User: The target is molybdopterin-guanine dinucleotide biosynthesis protein B, or possibly one domain of it, and the binder is an antibody Fv.

Target: MKVVGFCGYSGSGKTTLVEQLVARLRLAGHRVSVVKHAHHEFDIDQPGKDSHRHRAAGAYEVVIASNRRLAKIREYDVEADPNPHQLIAELSDADWVLVEGFKHADLLKIEIWRAETGQRVQYPHDPFVVAIATDSPEALPSPTQLPVLDLNDADAVTAFLIRQAARHDYRSPYDDADNEAAYVAPAADAEPARRAGAAARRHDGAG

Starting Fv: VH: EVKLVESGPELKKPGETVKISCKASGFTYTNYAMNWVKQAPGKGLKWMGWINFDTGRLTYADDFKGRFAFSLETSASTAYLQINNLKNEDTATYFCARHRRNLGGFAYWGQGTTLTVSS VL: DIVMTQAPATLSVTPGDRVSLSCRASQSISYRLYWYQQKSHESPRLLLKYATGLASGIPSRFSGSGSGSDFTLTINSVEPEDVGMYYCQNSESGLVTFGGGTKLEIK

Backbone model:
Amino acid sequence: MKVVGFCGYSGSGKTTLVEQLVARLRLAGHRVSVVKHAHHEFDIDQPGKDSHRHRAAGAYEVVIASNRRLAKIREYDVEADPNPHQLIAELSDADWVLVEGFKHADLLKIEIWRAETGQRVQYPHDPFVVAIATDSPEALPSPTQLPVLDLNDADAVTAFLIRQAARHDYRSPYDDADNEAAYVAPAADAEPARRAGAAARRHDGAG
Amino acid sequence: EVKLVESGPELKKPGETVKISCKASGFTYTNYAMNWVKQAPGKGLKWMGWINFDTGRLTYADDFKGRFAFSLETSASTAYLQINNLKNEDTATYFCARHRRNLGGFAYWGQGTTLTVSS
Amino acid sequence: DIVMTQAPATLSVTPGDRVSLSCRASQSISYRLYWYQQKSHESPRLLLKYATGLASGIPSRFSGSGSGSDFTLTINSVEPEDVGMYYCQNSESGLVTFGGGTKLEIK
Repeated sequence: MKVVGFCGYSGSGKTTLVEQLVARLRLAGHRVSVVKHAHHEFDIDQPGKDSHRHRAAGAYEVVIASNRRLAKIREYDVEADPNPHQLIAELSDADWVLVEGFKHADLLKIEIWRAETGQRVQYPHDPFVVAIATDSPEALPSPTQLPVLDLNDADAVTAFLIRQAARHDYRSPYDDADNEAAYVAPAADAEPARRAGAAARRHDGAG
Repeated sequence: EVKLVESGPELKKPGETVKISCKASGFTYTNYAMNWVKQAPGKGLKWMGWINFDTGRLTYADDFKGRFAFSLETSASTAYLQINNLKNEDTATYFCARHRRNLGGFAYWGQGTTLTVSS
Repeated sequence: DIVMTQAPATLSVTPGDRVSLSCRASQSISYRLYWYQQKSHESPRLLLKYATGLASGIPSRFSGSGSGSDFTLTINSVEPEDVGMYYCQNSESGLVTFGGGTKLEIK
């Protein structure tokens, strides 16, 4: 399983780029899942549904499934600020996980930046930033040796991720394995490219 | 096994230069930041900054901008801390430390290099 | 700039005591807190990750709690080998701050 984060301010184009990358990685035969940080209250359920009624009655967690869809909703008893690694642990059978938000996370990530936002950059100080995607490379506020990608060229960003795929091999920091060599070995852990247009199979990034 | 091995103790005079090494072994990849941490005698831990083994990118903590330089010898998997124009307050133990993949905390520490700066 | 404040500065205990060490951040740091143990003349050792998660090989008598700006390290039954310094640490977008430390000693 490969994991990459996308950090940047609201209006930087994060969601648009992530959406485009999901589509392109899917066409390349990968199963792609997304983790998103929601800063405000949200509810993807609908009033009147059984799952909504169970939650309204005080159910801590509801799981509902059909032959084509599964949904899980958890109601925290106290306000929580979930660790993105805990959210990634809720996912299964993904070849890639794209993490939108969690700008301070200890995940390898691409910083999304647009000059028009006037926002402060992370890449000078954040060792987990491995590339910058921007529409204005000449306007970057600090010099960098990091790869600078065109925010408006999702094919190029996709190629960058695929070329760097072994770098994004994921192991949860909650795992008790201290043998980093076994976790990060550059063994041939990548499967052959997934069959185009077929249902994606979770790539086990065991390496 | 993963190890960080630092160079031996140093005894220096004010105005001299020292170069401390930290050799990483048991790793097969270089996309990690090596961190340097100062601990003066009887004092707490003070972060000095990091250098990335893969790219050579670095950051110094504000108090360590100037006389302090991080560098690498990637062919030897070795990071260096150089301190120029040594002062008595540079007397400390200096640790190298690095995180695991996807963990911002320091899972690996060198044994520390004791530096004594005295007249 | 984030300031990490640890209390007490020194804690003298008897083996078997339950003890708690405090770490406070000057602003919310969410879950991004780590705890370290440093025995005399040794390197620091990672005890707890993300405020509450035991690091590999750490005895279960160690536990962590808290989130946001107030955090606690608890040693349920202190053993003589637990003597040393305890540091909390925040990492925020690659910037690292340590607390001043708490010395744990046996009476």

Where does it sit on the target?

Advisor: Mostly on loops, around Asp81 to His85, His104 to Asp106, Tyr123 to Val129, and Arg167 to Glu180. All structures and binding outcomes here come from computation, with nothing measured in an assay.

Binder residues are marked HC (heavy chain) or LC (light chain), and unmarked ones belong to the target. Numbering is sequential along each chain. Each mutant is built on and compared with the reference, the best design so far.

User: What would you expect from HC Asn102→His?

Advisor: Expect weaker binding, likely. In CDR-H3, HC Asn102 lies against Tyr170 and hydrogen-bonds to His85 through its own backbone. The mutant has no reliable pose, so its contacts are unknown, but a ring may fit poorly in place of the compact amide.

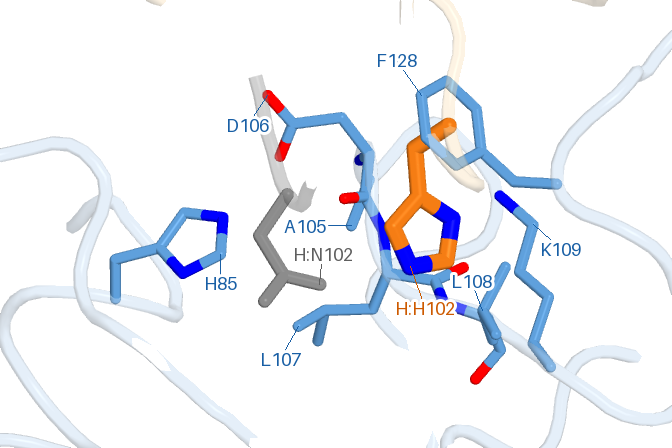
HC Asn102→His overlaid on the reference pose near His85 and Asp106, with the old side chain gray, the new one orange and target residues blue. The close-ups each come from a single predicted structure, whose polar contacts are dashed; the discussion ignores those that don't recur across predictions.

User: Can HC Asn102→Gly out-bind the reference?

Advisor: No, it is predicted to fall short, and its placement is uncertain. Glycine leaves nothing to rest on Tyr170 and may loosen the loop. Excess bulk therefore cannot explain both failures here.

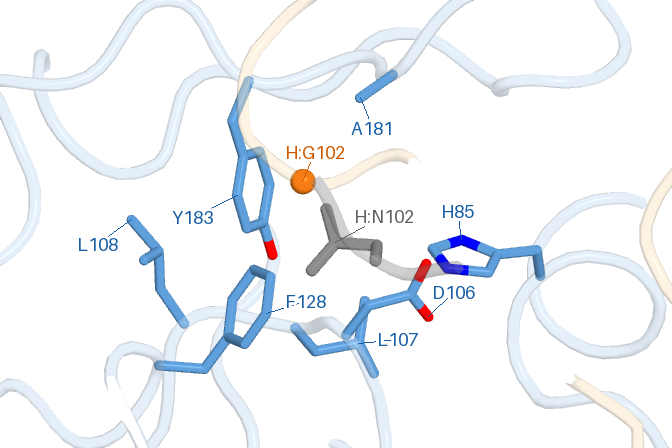
HC Asn102→Gly with target His85, Asp106 and Phe128.

User: Does HC Tyr32→Lys/LC Glu92→His retain, exceed or fall short of the reference's binding?

Advisor: It retains it, in the prediction. HC Tyr32 in CDR-H1 packs and hydrogen-bonds with Glu180, while lysine finds no lasting partner. In CDR-L3, histidine keeps the glutamate's packing on His104 but not its hydrogen bond. The pose moves, and the HC Asp54 salt bridge to Arg167 goes, along with some packing on Phe128 and Pro173. The contacts do not explain why these losses cost so little. The reference stays.

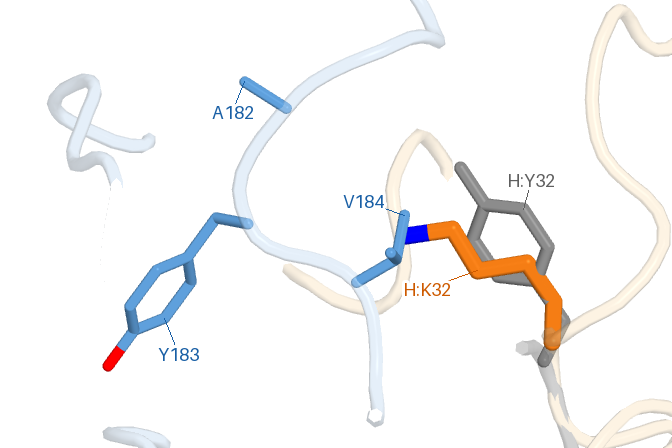
HC Tyr32→Lys near Ala182, Tyr183 and Val184, with the old binder overlaid on the new pose.

User: Would HC Tyr32→Trp/HC Arg101→Phe compromise the hold on the target?

Advisor: Yes, likely so, and no dependable pose emerges. Tryptophan lacks the hydroxyl that tyrosine can offer Glu180, and phenylalanine cannot reproduce the hydrogen bond from HC Arg101, in CDR-H3, to the Asp169 backbone. Either could be responsible.

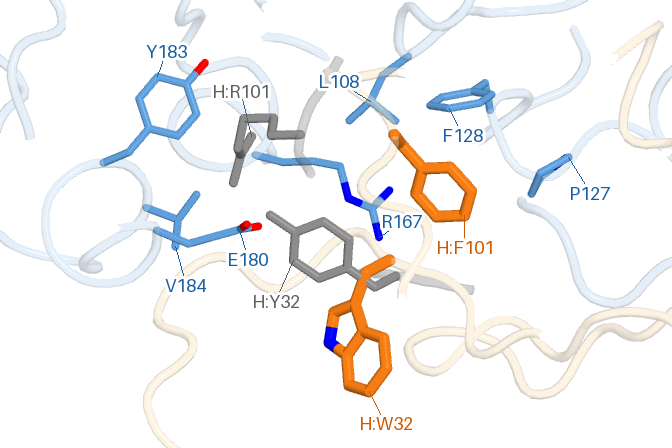
HC Tyr32→Trp/HC Arg101→Phe overlaid on the reference pose near Phe128, Arg167 and Glu180.

User: Would HC Asn102→Ile count as affinity-maturing?

Advisor: No, it erodes predicted affinity and leaves the docking unresolved. Isoleucine is close to asparagine in size but branched and nonpolar, which suggests that filling the space beside Tyr170 is not enough.

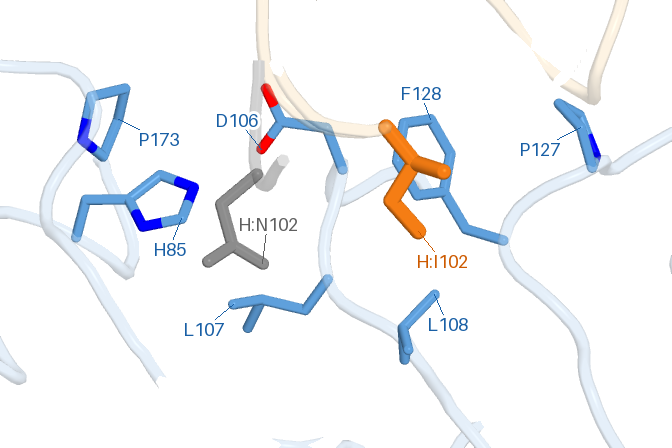
HC Asn102→Ile overlaid on the reference pose near His85, Asp106 and Pro173.

User: What would you expect from HC Asn102→Asp/LC Gly94→Val?

Advisor: Expect weaker binding, with no trustworthy pose. Aspartate keeps asparagine's shape but adds negative charge in an acidic region. Valine adds bulk in CDR-L3, where glycine only grazes His125, Asp126 and Pro127. The two effects cannot be separated, though all four replacements of HC Asn102 are consistent with a preference for a small, neutral amide.

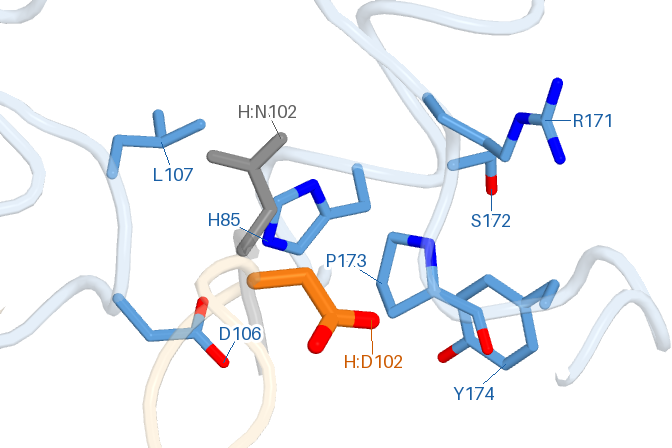
HC Asn102→Asp overlaid on the reference pose near His85, Asp106 and Arg171.

User: Can LC Tyr31→Phe/LC Glu92→Phe out-bind the reference?

Advisor: No, the prediction has it falling short, without a settled pose. LC Tyr31 in CDR-L1 rests on Asn83 and Pro84, and it loses only a hydroxyl. LC Glu92 trades its hydrogen bond to His104 for a nonpolar ring. The second is the bigger chemical change, but neither is tested alone.

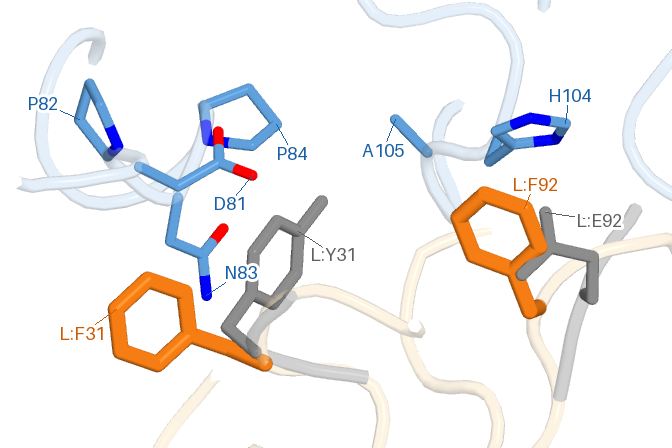
LC Tyr31→Phe/LC Glu92→Phe overlaid on the reference pose near Asn83, Pro84 and His104.

User: Does LC Ser93→Asp retain, exceed or fall short of the reference's binding?

Advisor: It is predicted to retain it. This CDR-L3 serine hydrogen-bonds to His104 and touches Asp126. Aspartate keeps that bond and packs on His104, but sits near the like charge of Asp126. HC Arg57 gains a bond to the Asp126 backbone, while HC Thr59 and LC Glu92 each lose a hydrogen bond and HC Tyr32 stops packing on Glu180. Gains and losses seem to cancel, so the reference stays.

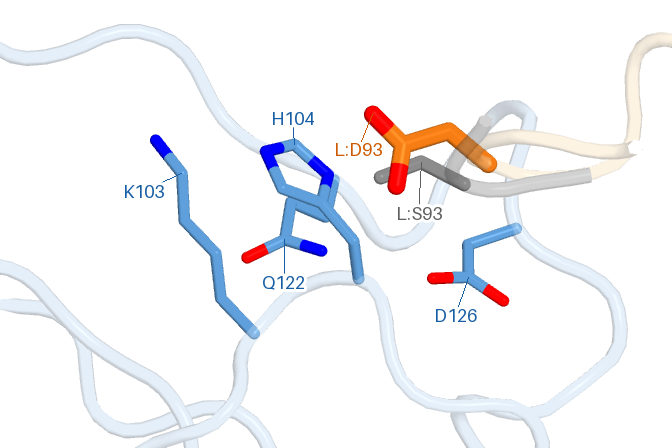
LC Ser93→Asp with target His104 and Asp126.

User: Would HC Gly26→Trp/HC Trp50→Arg compromise the hold?

Advisor: Yes, it is expected to, and the complex cannot be placed with confidence. HC Gly26 in CDR-H1 only brushes Ala181, and tryptophan may crowd that spot. In CDR-H2, a flexible, charged arginine replaces the flat ring lying on His125 and Pro127. The blame could fall on either.

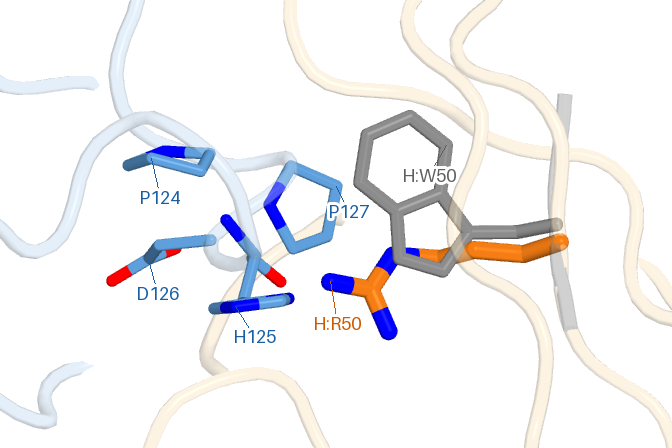
HC Trp50→Arg overlaid on the reference pose near His125 and Pro127.

User: Is HC Asn31→Leu an affinity-maturing change?

Advisor: No, predicted affinity drops and the pose becomes uncertain. This CDR-H1 asparagine makes only glancing contact with Leu108, Val130 and Arg167, so its contacts do not explain the loss. Perhaps its polarity matters beside Arg167.

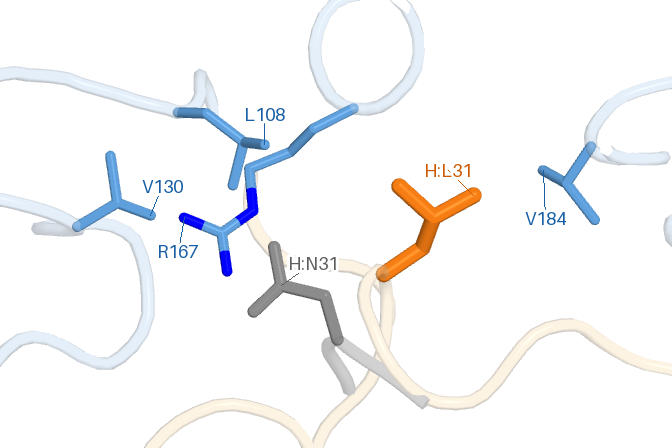
HC Asn31→Leu overlaid on the reference pose near Leu108, Val130 and Arg167.

User: What would you expect from HC Arg101→Tyr/LC Tyr31→Met?

Advisor: Probably weaker binding, with no clear docking. HC Arg101 gives up the charged group that suits the Asp169 backbone, and LC Tyr31 gives up the ring on Asn83 and Pro84. Both aromatic replacements of HC Arg101 fare badly, but each comes with a second mutation.

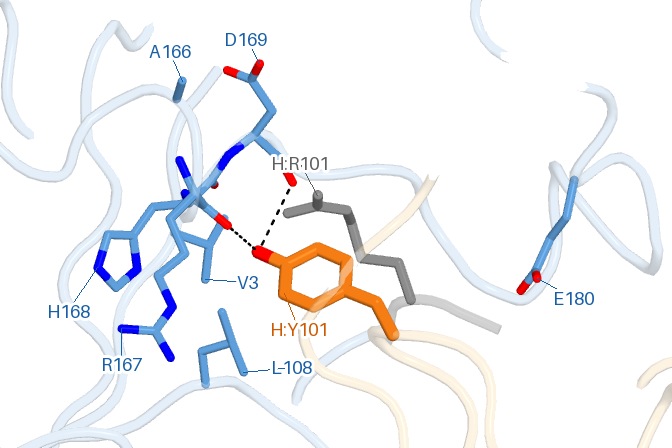
HC Arg101→Tyr with target Arg167, Asp169 and Glu180.

User: Can HC His99→Trp/LC Glu92→Ala out-bind the reference?

Advisor: No, it falls short in the prediction and lacks a credible pose. HC His99 in CDR-H3 sits against Phe128, where a larger ring may not fit. Alanine is probably too short to keep the glutamate's contacts with His104. Their shares of the loss are unknown.

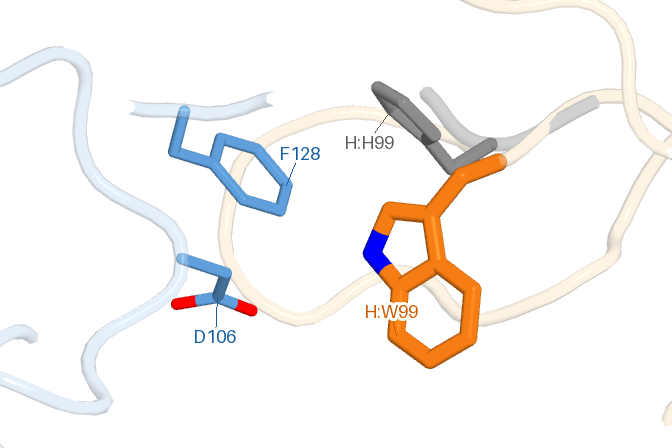
HC His99→Trp overlaid on the reference pose near Asp106 and Phe128.

User: Does LC Arg32→Gln retain, exceed or fall short of the reference's binding?

Advisor: It exceeds it by a large predicted margin. The CDR-L1 arginine only packs on His104, whereas glutamine hydrogen-bonds to that residue's backbone and packs on Asp106. The shorter, neutral amide seems to let the Fv settle differently. HC Tyr32 leaves Glu180 for Leu108 and Phe128, HC Arg100 bonds to the Ser172 backbone, and LC Ser30 lets go of Asp81. This mutant becomes the reference.

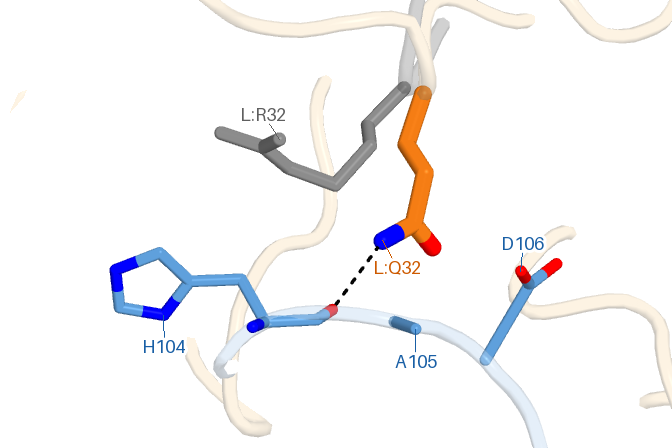
LC Arg32→Gln with target His104, Ala105 and Asp106.

User: Would HC Trp50→Val/HC Arg100→Thr compromise the hold?

Advisor: Unlikely, as the predicted hold stays about the same. Valine loses the ring's contacts with His125 and Pro127. In CDR-H3, threonine drops the arginine's bonds to the Ser172 and Pro173 backbones and touches Glu180 instead. As the pose shifts, HC Tyr32 leaves Leu108 and Phe128, but HC Ala33 and HC His99 meet Pro127 and HC Thr55 meets Leu146, which may compensate. Neither mutation is kept.

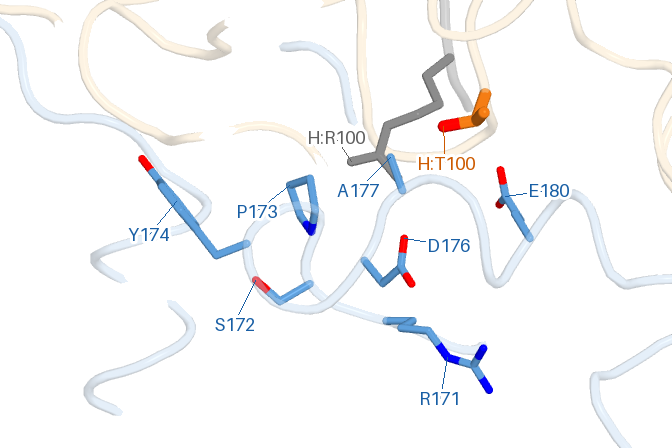
HC Arg100→Thr with target Ser172, Pro173 and Glu180.

User: Would LC Gln32→Arg/LC Leu54→Ser count as affinity-maturing?

Advisor: No, it erodes predicted affinity sharply. Arginine returns to simply packing on His104, losing the backbone bond and the Asp106 contact. The pose shifts, and HC Tyr32 and HC Arg100 lose what they gained with glutamine. LC position 54 in CDR-L2 has no stable target contact either way. Since the forward mutation helps so much alone, its reversal is the likely cause.

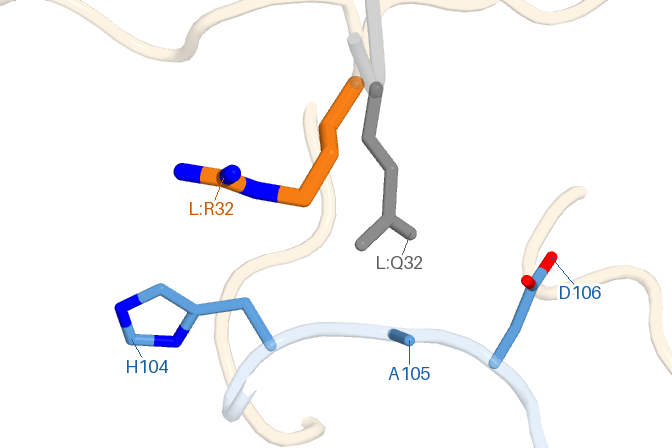
LC Gln32→Arg with target His104, Ala105 and Asp106.

User: What would you expect from HC Ala33→Pro/HC Thr55→Ser?

Advisor: Expect stronger binding, probably. Alanine in CDR-H1 hardly reaches Pro127, while proline packs against it and may stiffen the loop. In CDR-H2, serine skims Gln145 just as threonine does. The pose adjusts, and HC Asn31 gains a bond to the Arg167 backbone. Proline has the visible new contact, but the gain belongs to the pair, and both enter the reference.

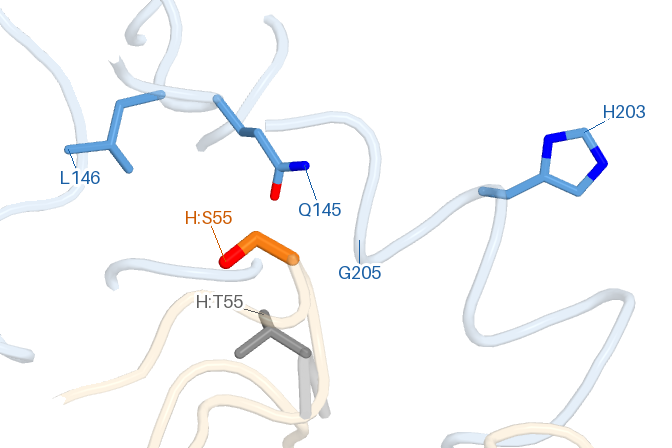
HC Thr55→Ser with target Gln145 and Leu146.

User: Can LC Tyr34→Asp/LC Gly53→Met out-bind the reference?

Advisor: Yes, it is predicted to. Aspartate in CDR-L1 gives up the tyrosine's hydrogen bond to Asp106 and finds no regular partner. In CDR-L2, glycine has no steady contact, whereas methionine lays its nonpolar chain on Pro173 and Tyr174.

The pose moves again. HC Phe27 packs on Glu180, and HC Thr28 and HC Tyr29 bond to the backbones of Glu180 and Arg167, respectively. HC Asn31 loses its bond to the Arg167 backbone, HC Asp54 its salt bridge, and HC Tyr32 its Leu108 contact. Methionine's packing plausibly helps, though neither mutation is isolated. Both are kept.

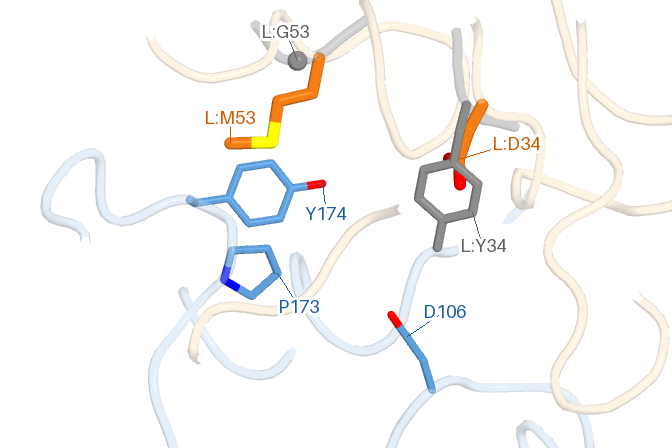
LC Tyr34→Asp/LC Gly53→Met with target Asp106, Pro173 and Tyr174.

User: Which design is best overall?

Advisor: The one carrying HC Ala33→Pro/HC Thr55→Ser/LC Arg32→Gln/LC Tyr34→Asp/LC Gly53→Met. It is predicted to bind far better than the start, with a confidently modelled interface.

Final Fv: VH: EVKLVESGPELKKPGETVKISCKASGFTYTNYPMNWVKQAPGKGLKWMGWINFDSGRLTYADDFKGRFAFSLETSASTAYLQINNLKNEDTATYFCARHRRNLGGFAYWGQGTTLTVSS VL: DIVMTQAPATLSVTPGDRVSLSCRASQSISYQLDWYQQKSHESPRLLLKYATMLASGIPSRFSGSGSGSDFTLTINSVEPEDVGMYYCQNSESGLVTFGGGTKLEIK

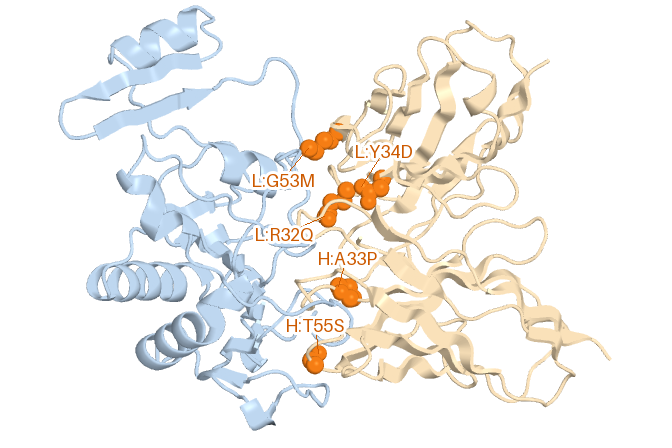
The final complex, with the target pale blue, the binder pale orange and side chains that differ from the start as orange spheres.

User: What does this target want from a binder?

Advisor: The predictions favor neutral hydrogen-bonding groups that reach its loop backbones, plus packing on its prolines and aromatic rings. The clearest case is LC Gln32 at the His104 backbone. HC Asn102 also resists replacement, and in the final model it bonds to the backbones of Ser172, Asp175 and Ala177. HC Asn31 is worth keeping polar beside Arg167.

For packing, they favor HC Pro33 on Pro127 and LC Met53 on Pro173 and Tyr174, each supported only as half of a pair. The final interface also rests on rings: HC Tyr32 and HC His99 on Phe128, LC Tyr31 on Pro84, and LC Tyr50 on His85 and Pro173. HC Arg57 and HC Arg101 supply long hydrogen-bond donors to the backbones of Tyr123, Asp126, Val129 and Asp169.

They disfavor arginine at LC position 32, leucine at HC position 31, and histidine, glycine or isoleucine at HC position 102. Less certainly, they argue against aspartate there and against large aromatics at HC positions 99 and 101.